Mutational analysis of a minibinder designed against lumazine synthase 2

The starting design is a 64-residue minibinder whose two helices and connecting loop lie against a largely helical face of 6,7-dimethyl-8-ribityllumazine synthase 2 from Rhodopseudomonas palustris. All structures and binding outcomes described here are computed, not measured.

Target sequence: MSLPMTETVTDPAETAPPTAERSYPRFAKPQRVAFVQSSWHRDVVAGCWESFVREIVERGIVASQVDLFEVPGSFEIPLHVQMLAKTRRYTAIVAAGLVVDDGLTGFVAQTVIQALMDVQLKTEVPVFSAVATPHSFERGSPNTEHFRQHFATKGADVAHACADTLLSLERLRGQVAAGIV

Starting binder sequence: MSERLREAEDEALEQFDQIYQEALEEAREQGIDPDELDGSGERQRILQIFDEFDEELDRILEEE

Folding the sequences together gives this model.
């Protein structure tokens, strides 16, 4: 027998854990990151991914919020980043790769990096670049450990920038979406 | 869906490869280290293809 006073108590038990699946409502919710890496020289480039995930998790972002994509070549990196940015599924995109070419390594790397900057400007999706070349190391330091350390350091740096961006946008999104603030 | 997008990507990659091979052949014909070739013209051609891909991607996404 329920009575009178029970004019509706709204139960706000809607705070279920976020499901980072294929829910795709809007660019900023739920927040996701795309991590695009080249498969070329994966043995050193993967350190960027590993360091990125470790560091971003330490800052409170769940690893399942990050989608890893692998592409086979250097020019595929900015093409894939462009496609991902245009889906509006990702708050930010990370691009990592070692550009190695027997002829035009500097040209390819410079072009890839410029294309990535253009994607960011055209789509307004932040793109964090961890693209390197062996050109500056071929004569002075031809060892794999130097590349591994570079990519590990860069992965952590990008994770900090990426996490700051996500947290800043989440705060802003909460203020705007709430029309209740 | 993915077929039209894959075709657009494949065409861009084919054009990139063609421009890359032209630049590499030019350096060899000049007898210079390929990394010393002034590739600014080739870079602009590639970036233009990225712009065309971007426009085609917009059209594909609007139709989907």
């Amino acid at each position: 027998m329920s009575l009178p006073m029970t004019e509706t108590v709204t139960d706000p038990a809607e705070t279920a854990p976020p499901t980072a699946e294929r829910s795709y409502p809007r660019f900023a919710k739920p927040q996701r990151v795309a991590f695009v890496q080249s498969s070329w020289h994966r043995d050193v480039v993967a350190g960027c991914w590993e360091s990125f995930v470790r560091e971003i998790v330490e800052r409170g972002i769940v690893a399942s919020q990050v989608d890893l994509f692998e592409v086979p070549g250097s020019f595929e990196i900015p093409l894939h980043v462009q496609m991902l940015a245009k889906t509006r599924r990702y708050t930010a995109i990370v691009a990592a790769g070692l550009v190695v070419d027997d002829g035009l390594t500097g040209f390819v790397a410079q072009t890839v990096i410029q294309a990535l900057m253009d994607v960011q400007l055209k789509t307004e999706v932040p793109v964090f670049s961890a693209v390197a070349t062996p050109h500056s190391f071929e004569r002075g330091s031809p060892n794999t450990e130097h590349f591994r350390q570079h990519f590990a350091t860069k992965g952590a740096d990008v994770a900090h920038a990426c996490a700051d961006t996500l947290l800043s946008l989440e705060r802003l999104r909460g203020q705007v979406a709430a029309g209740i603030v | 869906m993915s077929e039209r997008l894959r075709e657009a990507e494949d065409e861009a990659l084919e054009q990139f490869d063609q421009i890359y091979q032209e630049a590499l052949e030019e350096a060899r014909e000049q007898g210079i280290d390929p990394d010393e070739l002034d590739g600014s013209g080739e870079r602009q051609r590639i970036l233009q293809i990225f712009d065309e891909f971007d426009e085609e991607l917009d059209r594909i996404l609007e139709e989907e």

Residues numbered up to 64 below belong to the binder, and all higher numbers to the target. Helix 1 of the binder covers target Phe75 and Leu79, and the binder loop meets the target loop around Gly103 and Leu104. Helix 2 runs from target Phe107 past Ala115 to Lys122 and Lys86, where it forms salt bridges.

Variant 1. Leu5Phe in helix 1 is combined with Glu42Asp, Asp51His and Phe53Val in helix 2. Originally Leu5 touches Met83, Glu42 touches Phe107, Asp51 pairs with Lys122, and Phe53 covers Leu79 and Met83. The predicted effect is strongly detrimental, and the variant is dropped. No reliable binding arrangement emerges. Losing a salt bridge while shrinking a hydrophobic anchor could be responsible, but the mutations cannot be separated.

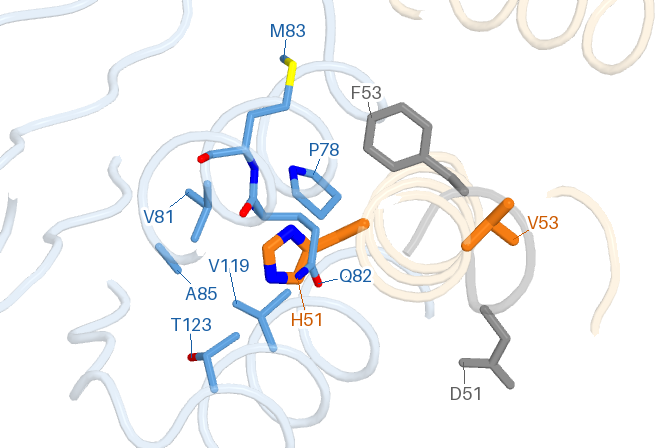
Phe53Val and Asp51His, overlaid on the earlier pose near target Gln82, Met83 and Val119, with old side chains gray, new ones orange and target residues blue. Only one of the repeated predictions is pictured each time, with dashes for its possible hydrogen bonds; the text follows the consensus of the predictions, so the two can differ.

Variant 2. The mutations are Phe16Asp, Pro34Glu, Asp58Trp and Leu61Glu. Phe16 rests on Phe75 and Leu79, Pro34 meets Gly103 and Leu104, and Asp58 and Leu61 engage Lys86 by charge and by packing, respectively. Predicted binding worsens sharply, and none is kept. The model cannot place the binder with confidence. A carboxylate at position 16 is a plausible cause, since burying charge against nonpolar residues is costly.

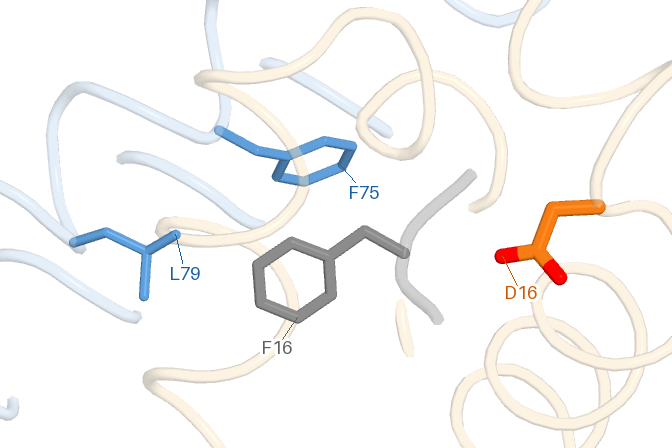
Phe16Asp, overlaid on the earlier pose beside target Phe75 and Leu79.

Variant 3. This variant carries Leu13Ile, Glu42Asn, Arg43Tyr and Asp58Lys. Leu13 contacts Phe75, Glu76 and Leu79, Glu42 contacts Phe107, Arg43 hydrogen-bonds to Gln110, and Asp58 pairs with Lys86. The binder is predicted to be far looser than the starting design, which stands. Its position on the target is uncertain. Lys58 would turn attraction to Lys86 into repulsion, which may contribute.

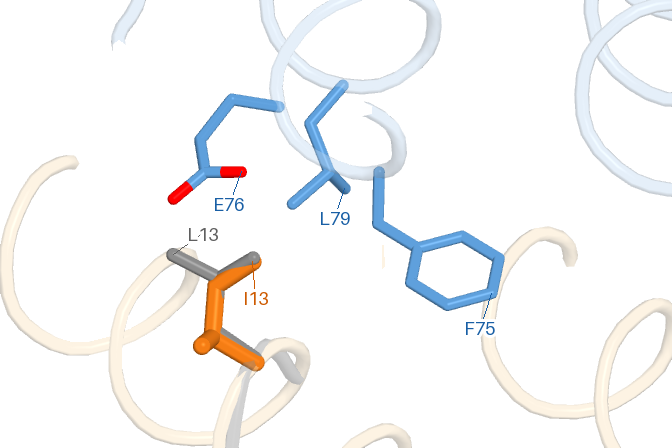
Leu13Ile, overlaid on the earlier pose beside target Phe75, Glu76 and Leu79.

Variant 4. Asp35Ser and Gly39Asp alter the loop, and Phe50Val and Phe53Gln alter helix 2. Asp35 hydrogen-bonds to the Thr105 backbone and Gly39 grazes Phe107, while the two phenylalanines together cover Pro78, Leu79, Met83 and Ala115. The set is predicted to make a much poorer binder and is discarded. No dependable complex is obtained, perhaps because removing both rings strips much of the nonpolar surface facing Leu79.

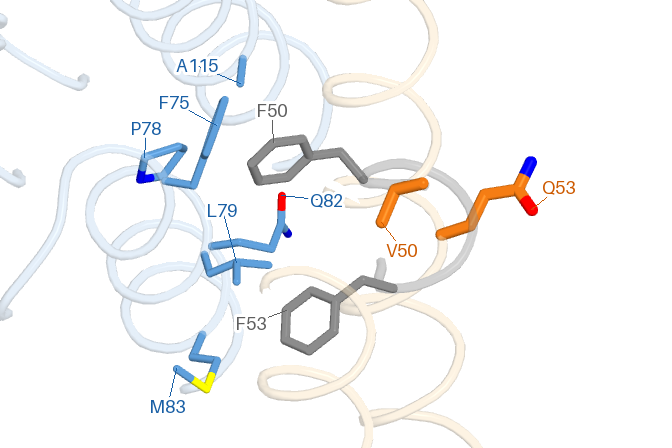
Phe50Val and Phe53Gln, overlaid on the earlier pose near target Pro78, Leu79, Met83 and Ala115.

Variant 5. Pro34Ala, Asp35His and Phe50Met replace residues that contact Gly103 and Leu104, the Thr105 backbone, and Pro78, Leu79 and Ala115, respectively. Computed binding is on par with that of the starting design, which is retained. Ala34 keeps its contacts, whereas His35 loses the hydrogen bond. Met50 stays on Pro78 and Leu79 and trades Ala115 for Gln82, suggesting that a long, flexible hydrophobic chain can stand in for the ring.

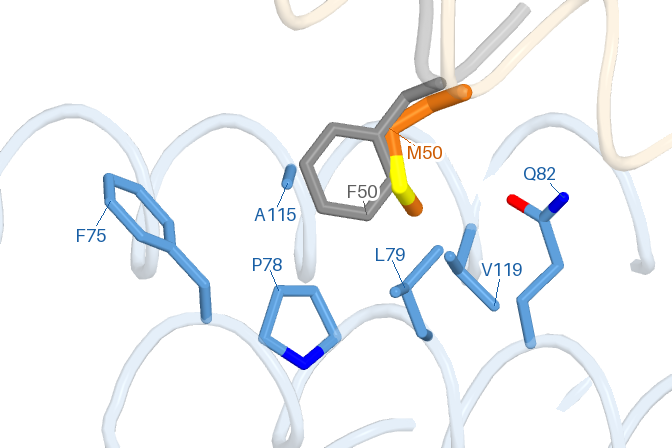
Phe50Met among target Pro78, Leu79, Gln82 and Ala115.

Variant 6. Leu5Phe and Leu13Pro are joined by Asp58Ser and Leu61Glu. Leu5 touches Met83, Leu13 touches Phe75, Glu76 and Leu79, and the other two engage Lys86. This binder is expected to bind far less avidly than the starting design and is set aside. It finds no well-defined pose. Proline probably distorts helix 1, and Ser58 cannot form the salt bridge, although neither effect is isolated.

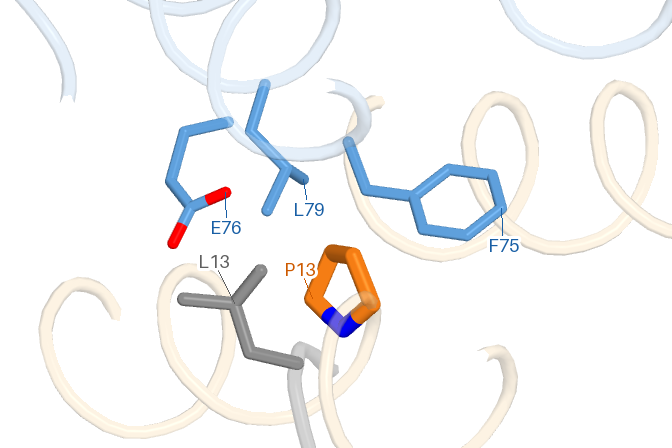
Leu13Pro, overlaid on the earlier pose beside target Phe75, Glu76 and Leu79.

Variant 7. The mutations are Glu9Leu, Tyr20Gln, Arg43Gln and Phe50Met. Glu9 only skims Glu76, Leu79 and Met83, and Tyr20 bonds to Asp101 while covering Leu104 and Val108. Arg43 bonds to Gln110, and Phe50 sits on Pro78, Leu79 and Ala115. The predicted net effect is inconsequential, so none is kept. Leu9 settles against Leu79 and His80, and Met50 adds Gln82, but Gln20 retains only its hydrogen bond and Gln43 loses Gln110. Gains and losses may cancel.

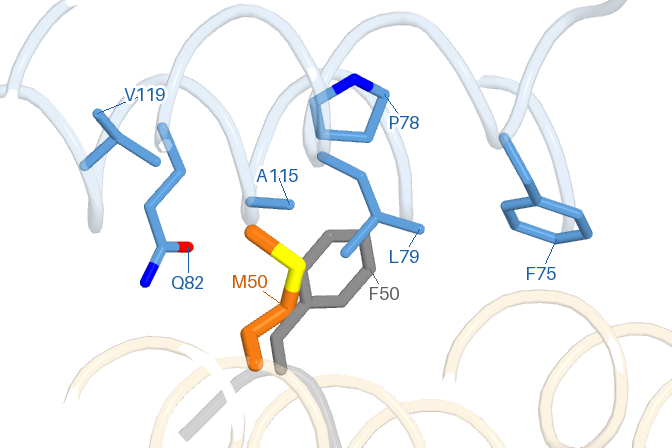
Phe50Met with target Phe75, Pro78, Leu79, Gln82, Ala115 and Val119.

Variant 8. Glu9Tyr, Phe16Met and Asp54Ser are made together. Glu9 lies at the fringe of Glu76, Leu79 and Met83, Phe16 covers Phe75 and Leu79, and Asp54 bonds to Gln82 and pairs with Lys86. Predicted binding improves, and this variant becomes the best design so far. Tyr9 makes full contact with the residues that glutamate skimmed, and Met16 preserves the contacts of the ring. Ser54 exchanges the salt bridge for hydrogen bonds to Gln82, Lys86 and Lys122. Better packing, removal of an acid near Glu76 and the new polar network could each contribute.

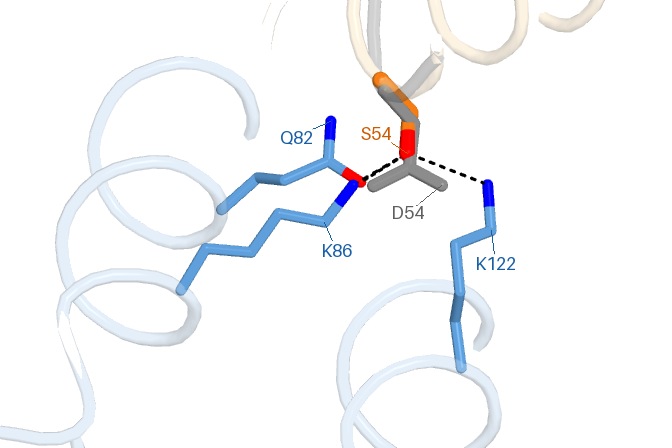
Asp54Ser with target Gln82, Lys86 and Lys122.

Variant 9. This variant adds Met1Gly, Asp35Leu and Phe50Ile. Met1 now touches Met83, Asp35 bonds to the Gly103 and Thr105 backbones, and Phe50 spans Pro78, Leu79, Gln82, Ala115 and Val119. The binder is predicted to be about as tight as the best design so far, which stands. Gly1 leaves the interface, Leu35 loses the hydrogen bonds, and Ile50 reaches only Pro78 and Leu79. New bonds from Tyr20 to the Leu104 backbone and from Arg43 to Thr111 may compensate.

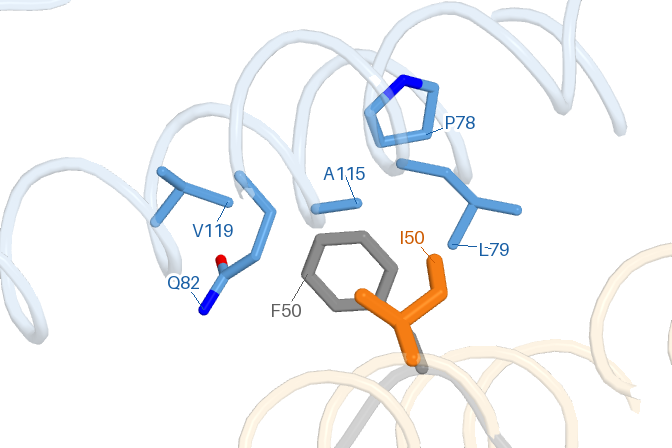
Phe50Ile with target Pro78, Leu79, Gln82, Ala115 and Val119.

Variant 10. The mutations are Asp35Ser, Leu57Ile and Leu61Phe. Asp35 bonds to the target loop, Leu57 lies against Gln82, Met83 and Lys86, and Leu61 touches Lys86. Binding is predicted to be essentially unchanged, and the variant is not adopted. Ser35 retains only glancing contact, Ile57 keeps the same partners, and Phe61 extends to Thr87. This end of helix 2 apparently accepts hydrophobic side chains of different shapes.

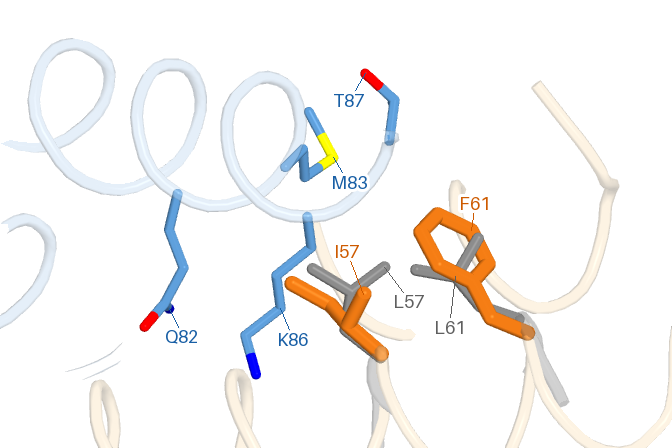
Leu57Ile and Leu61Phe with target Gln82, Met83, Lys86 and Thr87.

Variant 11. Met1Phe, Leu13Met and Tyr20His are introduced. Met1 touches Met83, Leu13 touches Phe75, Glu76 and Leu79, and Tyr20 bonds to Asp101 while covering Leu104 and Val108. Computed binding is weaker than that of the best design so far, which is retained. Phe1 disengages, Met13 keeps its partners, and His20 keeps the hydrogen bond and most of the packing. These contacts do not explain the decline, since Gly1 and Gln20 lost as much in variants that held steady.

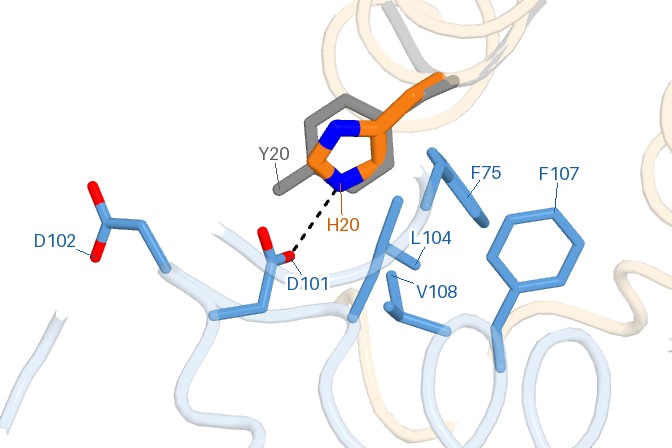
Tyr20His with target Asp101, Leu104, Phe107 and Val108.

Variant 12. The mutations are Tyr9Asn, Leu24Ile, Arg43Asn and Leu47Phe. Tyr9 covers Glu76, Leu79 and Met83, and Leu24 touches Leu104. Arg43 lies along Phe107, Gln110 and Thr111, and Leu47 meets Thr111, Gln114 and Ala115. The binder is expected to bind much less avidly than the best design so far and is dropped. Asn9 nearly loses contact, Ile24 stays on Leu104, Asn43 bonds to Thr111 and Gln114 instead of Gln110, and Phe47 trades Thr111 for Asp118. Reduced packing at positions 9 and 43 may combine with an awkward fit of the ring.

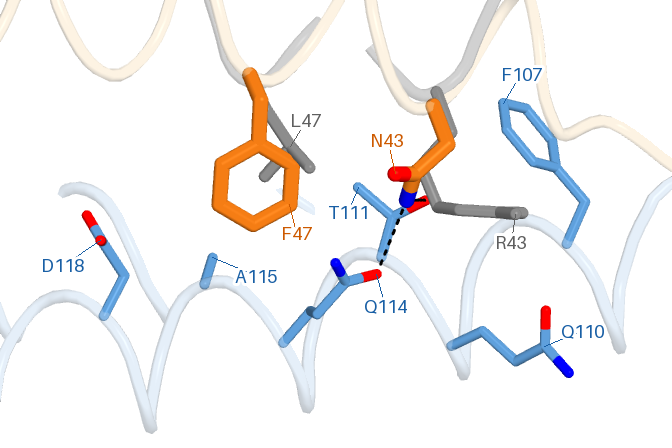
Leu47Phe and Arg43Asn with target Gln110, Thr111, Gln114, Ala115 and Asp118.

Variant 13. Leu24Ile, Pro34Glu and Glu42Tyr replace residues touching Leu104, Gly103 and Leu104, and Phe107, respectively. The predicted effect is negligible, and none is carried forward. Ile24 and Tyr42 keep the same partners. Glu34 gains hydrogen bonds to the Thr105 and Gly106 backbones, while Asp35 loses its bond to Gly103, so the loop seems to exchange one attachment for another.

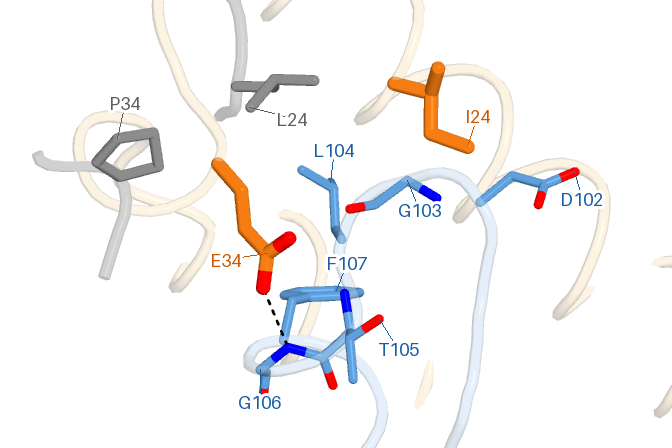
Pro34Glu and Leu24Ile with target Gly103, Leu104, Thr105 and Gly106.

Variant 14. This variant combines Tyr9Leu, Leu13Phe, Asp35Pro and Glu42Lys. Tyr9 and Leu13 together cover Phe75, Glu76, Leu79 and Met83, Asp35 bonds to the target loop, and Glu42 touches Phe107. Predicted binding holds, and the best design so far stands. Leu9 contacts Leu79 and His80, Phe13 contacts Phe75 and Glu76, Pro35 disengages, and Lys42 remains on Phe107. Preserved hydrophobic cover along helix 1 probably accounts for the tolerance.

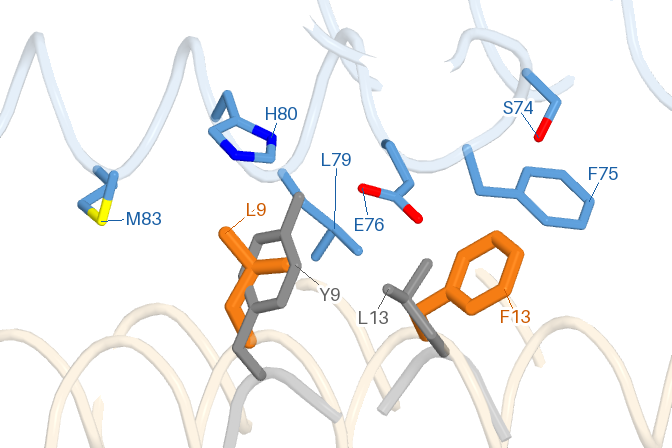
Tyr9Leu and Leu13Phe with target Phe75, Glu76, Leu79 and His80.

Variant 15. The mutations are Leu5Gln, Gly41Lys, Glu42Tyr and Ile46Val. Leu5 now just brushes Met83, Gly41 has no persistent target contact, Glu42 touches Phe107, and Ile46 sits among Phe75, Phe107 and Thr111. The binder is predicted to be tighter than the best design so far, and all four are kept. Gln5 rests on Met83, Lys41 stays off the target, and Tyr42 and Val46 keep the same partners. Contacts alone do not explain the gain. Replacing glycine may stabilize helix 2, and tyrosine may suit the Phe107 ring, although Tyr42 brought no net gain in variant 13.

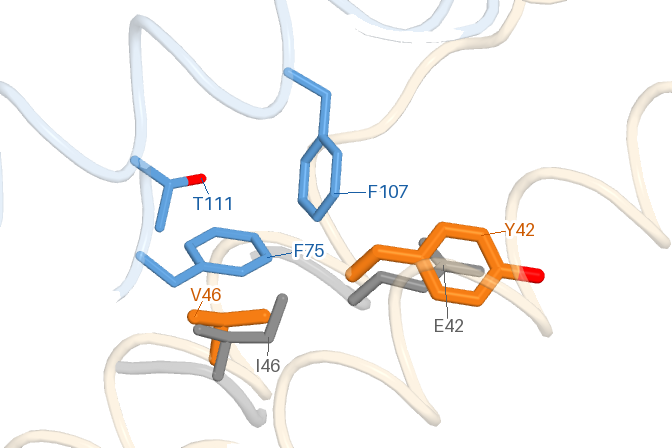
Ile46Val and Glu42Tyr with target Phe75, Phe107 and Thr111.

Variant 15 is the best design overall, with a confidently modelled interface and better predicted binding than the start. It carries Glu9Tyr, Phe16Met and Asp54Ser from variant 8, plus Leu5Gln, Gly41Lys, Glu42Tyr and Ile46Val.

Final binder sequence: MSERQREAYDEALEQMDQIYQEALEEAREQGIDPDELDGSKYRQRVLQIFDEFSEELDRILEEE

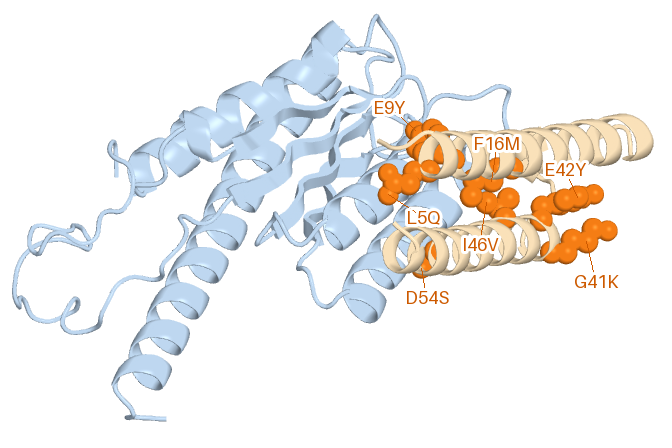
The final complex, with the target pale blue, the binder pale orange and side chains that differ from the start as orange spheres.

Because every variant combines mutations, preferences at single positions remain inferences. The predictions favor hydrophobic cover over target Phe75, Pro78, Leu79 and Met83, supplied by binder Tyr9 (or leucine), Leu13, Met16, Phe50 (or methionine or isoleucine), Phe53 and Leu57. The target surface from Leu104 to Ala115 suits Tyr20, Tyr42, Val46 and Leu47, with Arg43 reaching Gln110. Target Gln82, Lys86 and Lys122 are well served by serine at binder position 54 and aspartates at 51 and 58, while loop positions 34 and 35 are permissive. The changes to avoid, each seen only in variants with far poorer predicted binding, include charge at 16, proline at 13, a small polar residue at 9, a small or polar residue at 53, and loss of the acid at 51 or 58.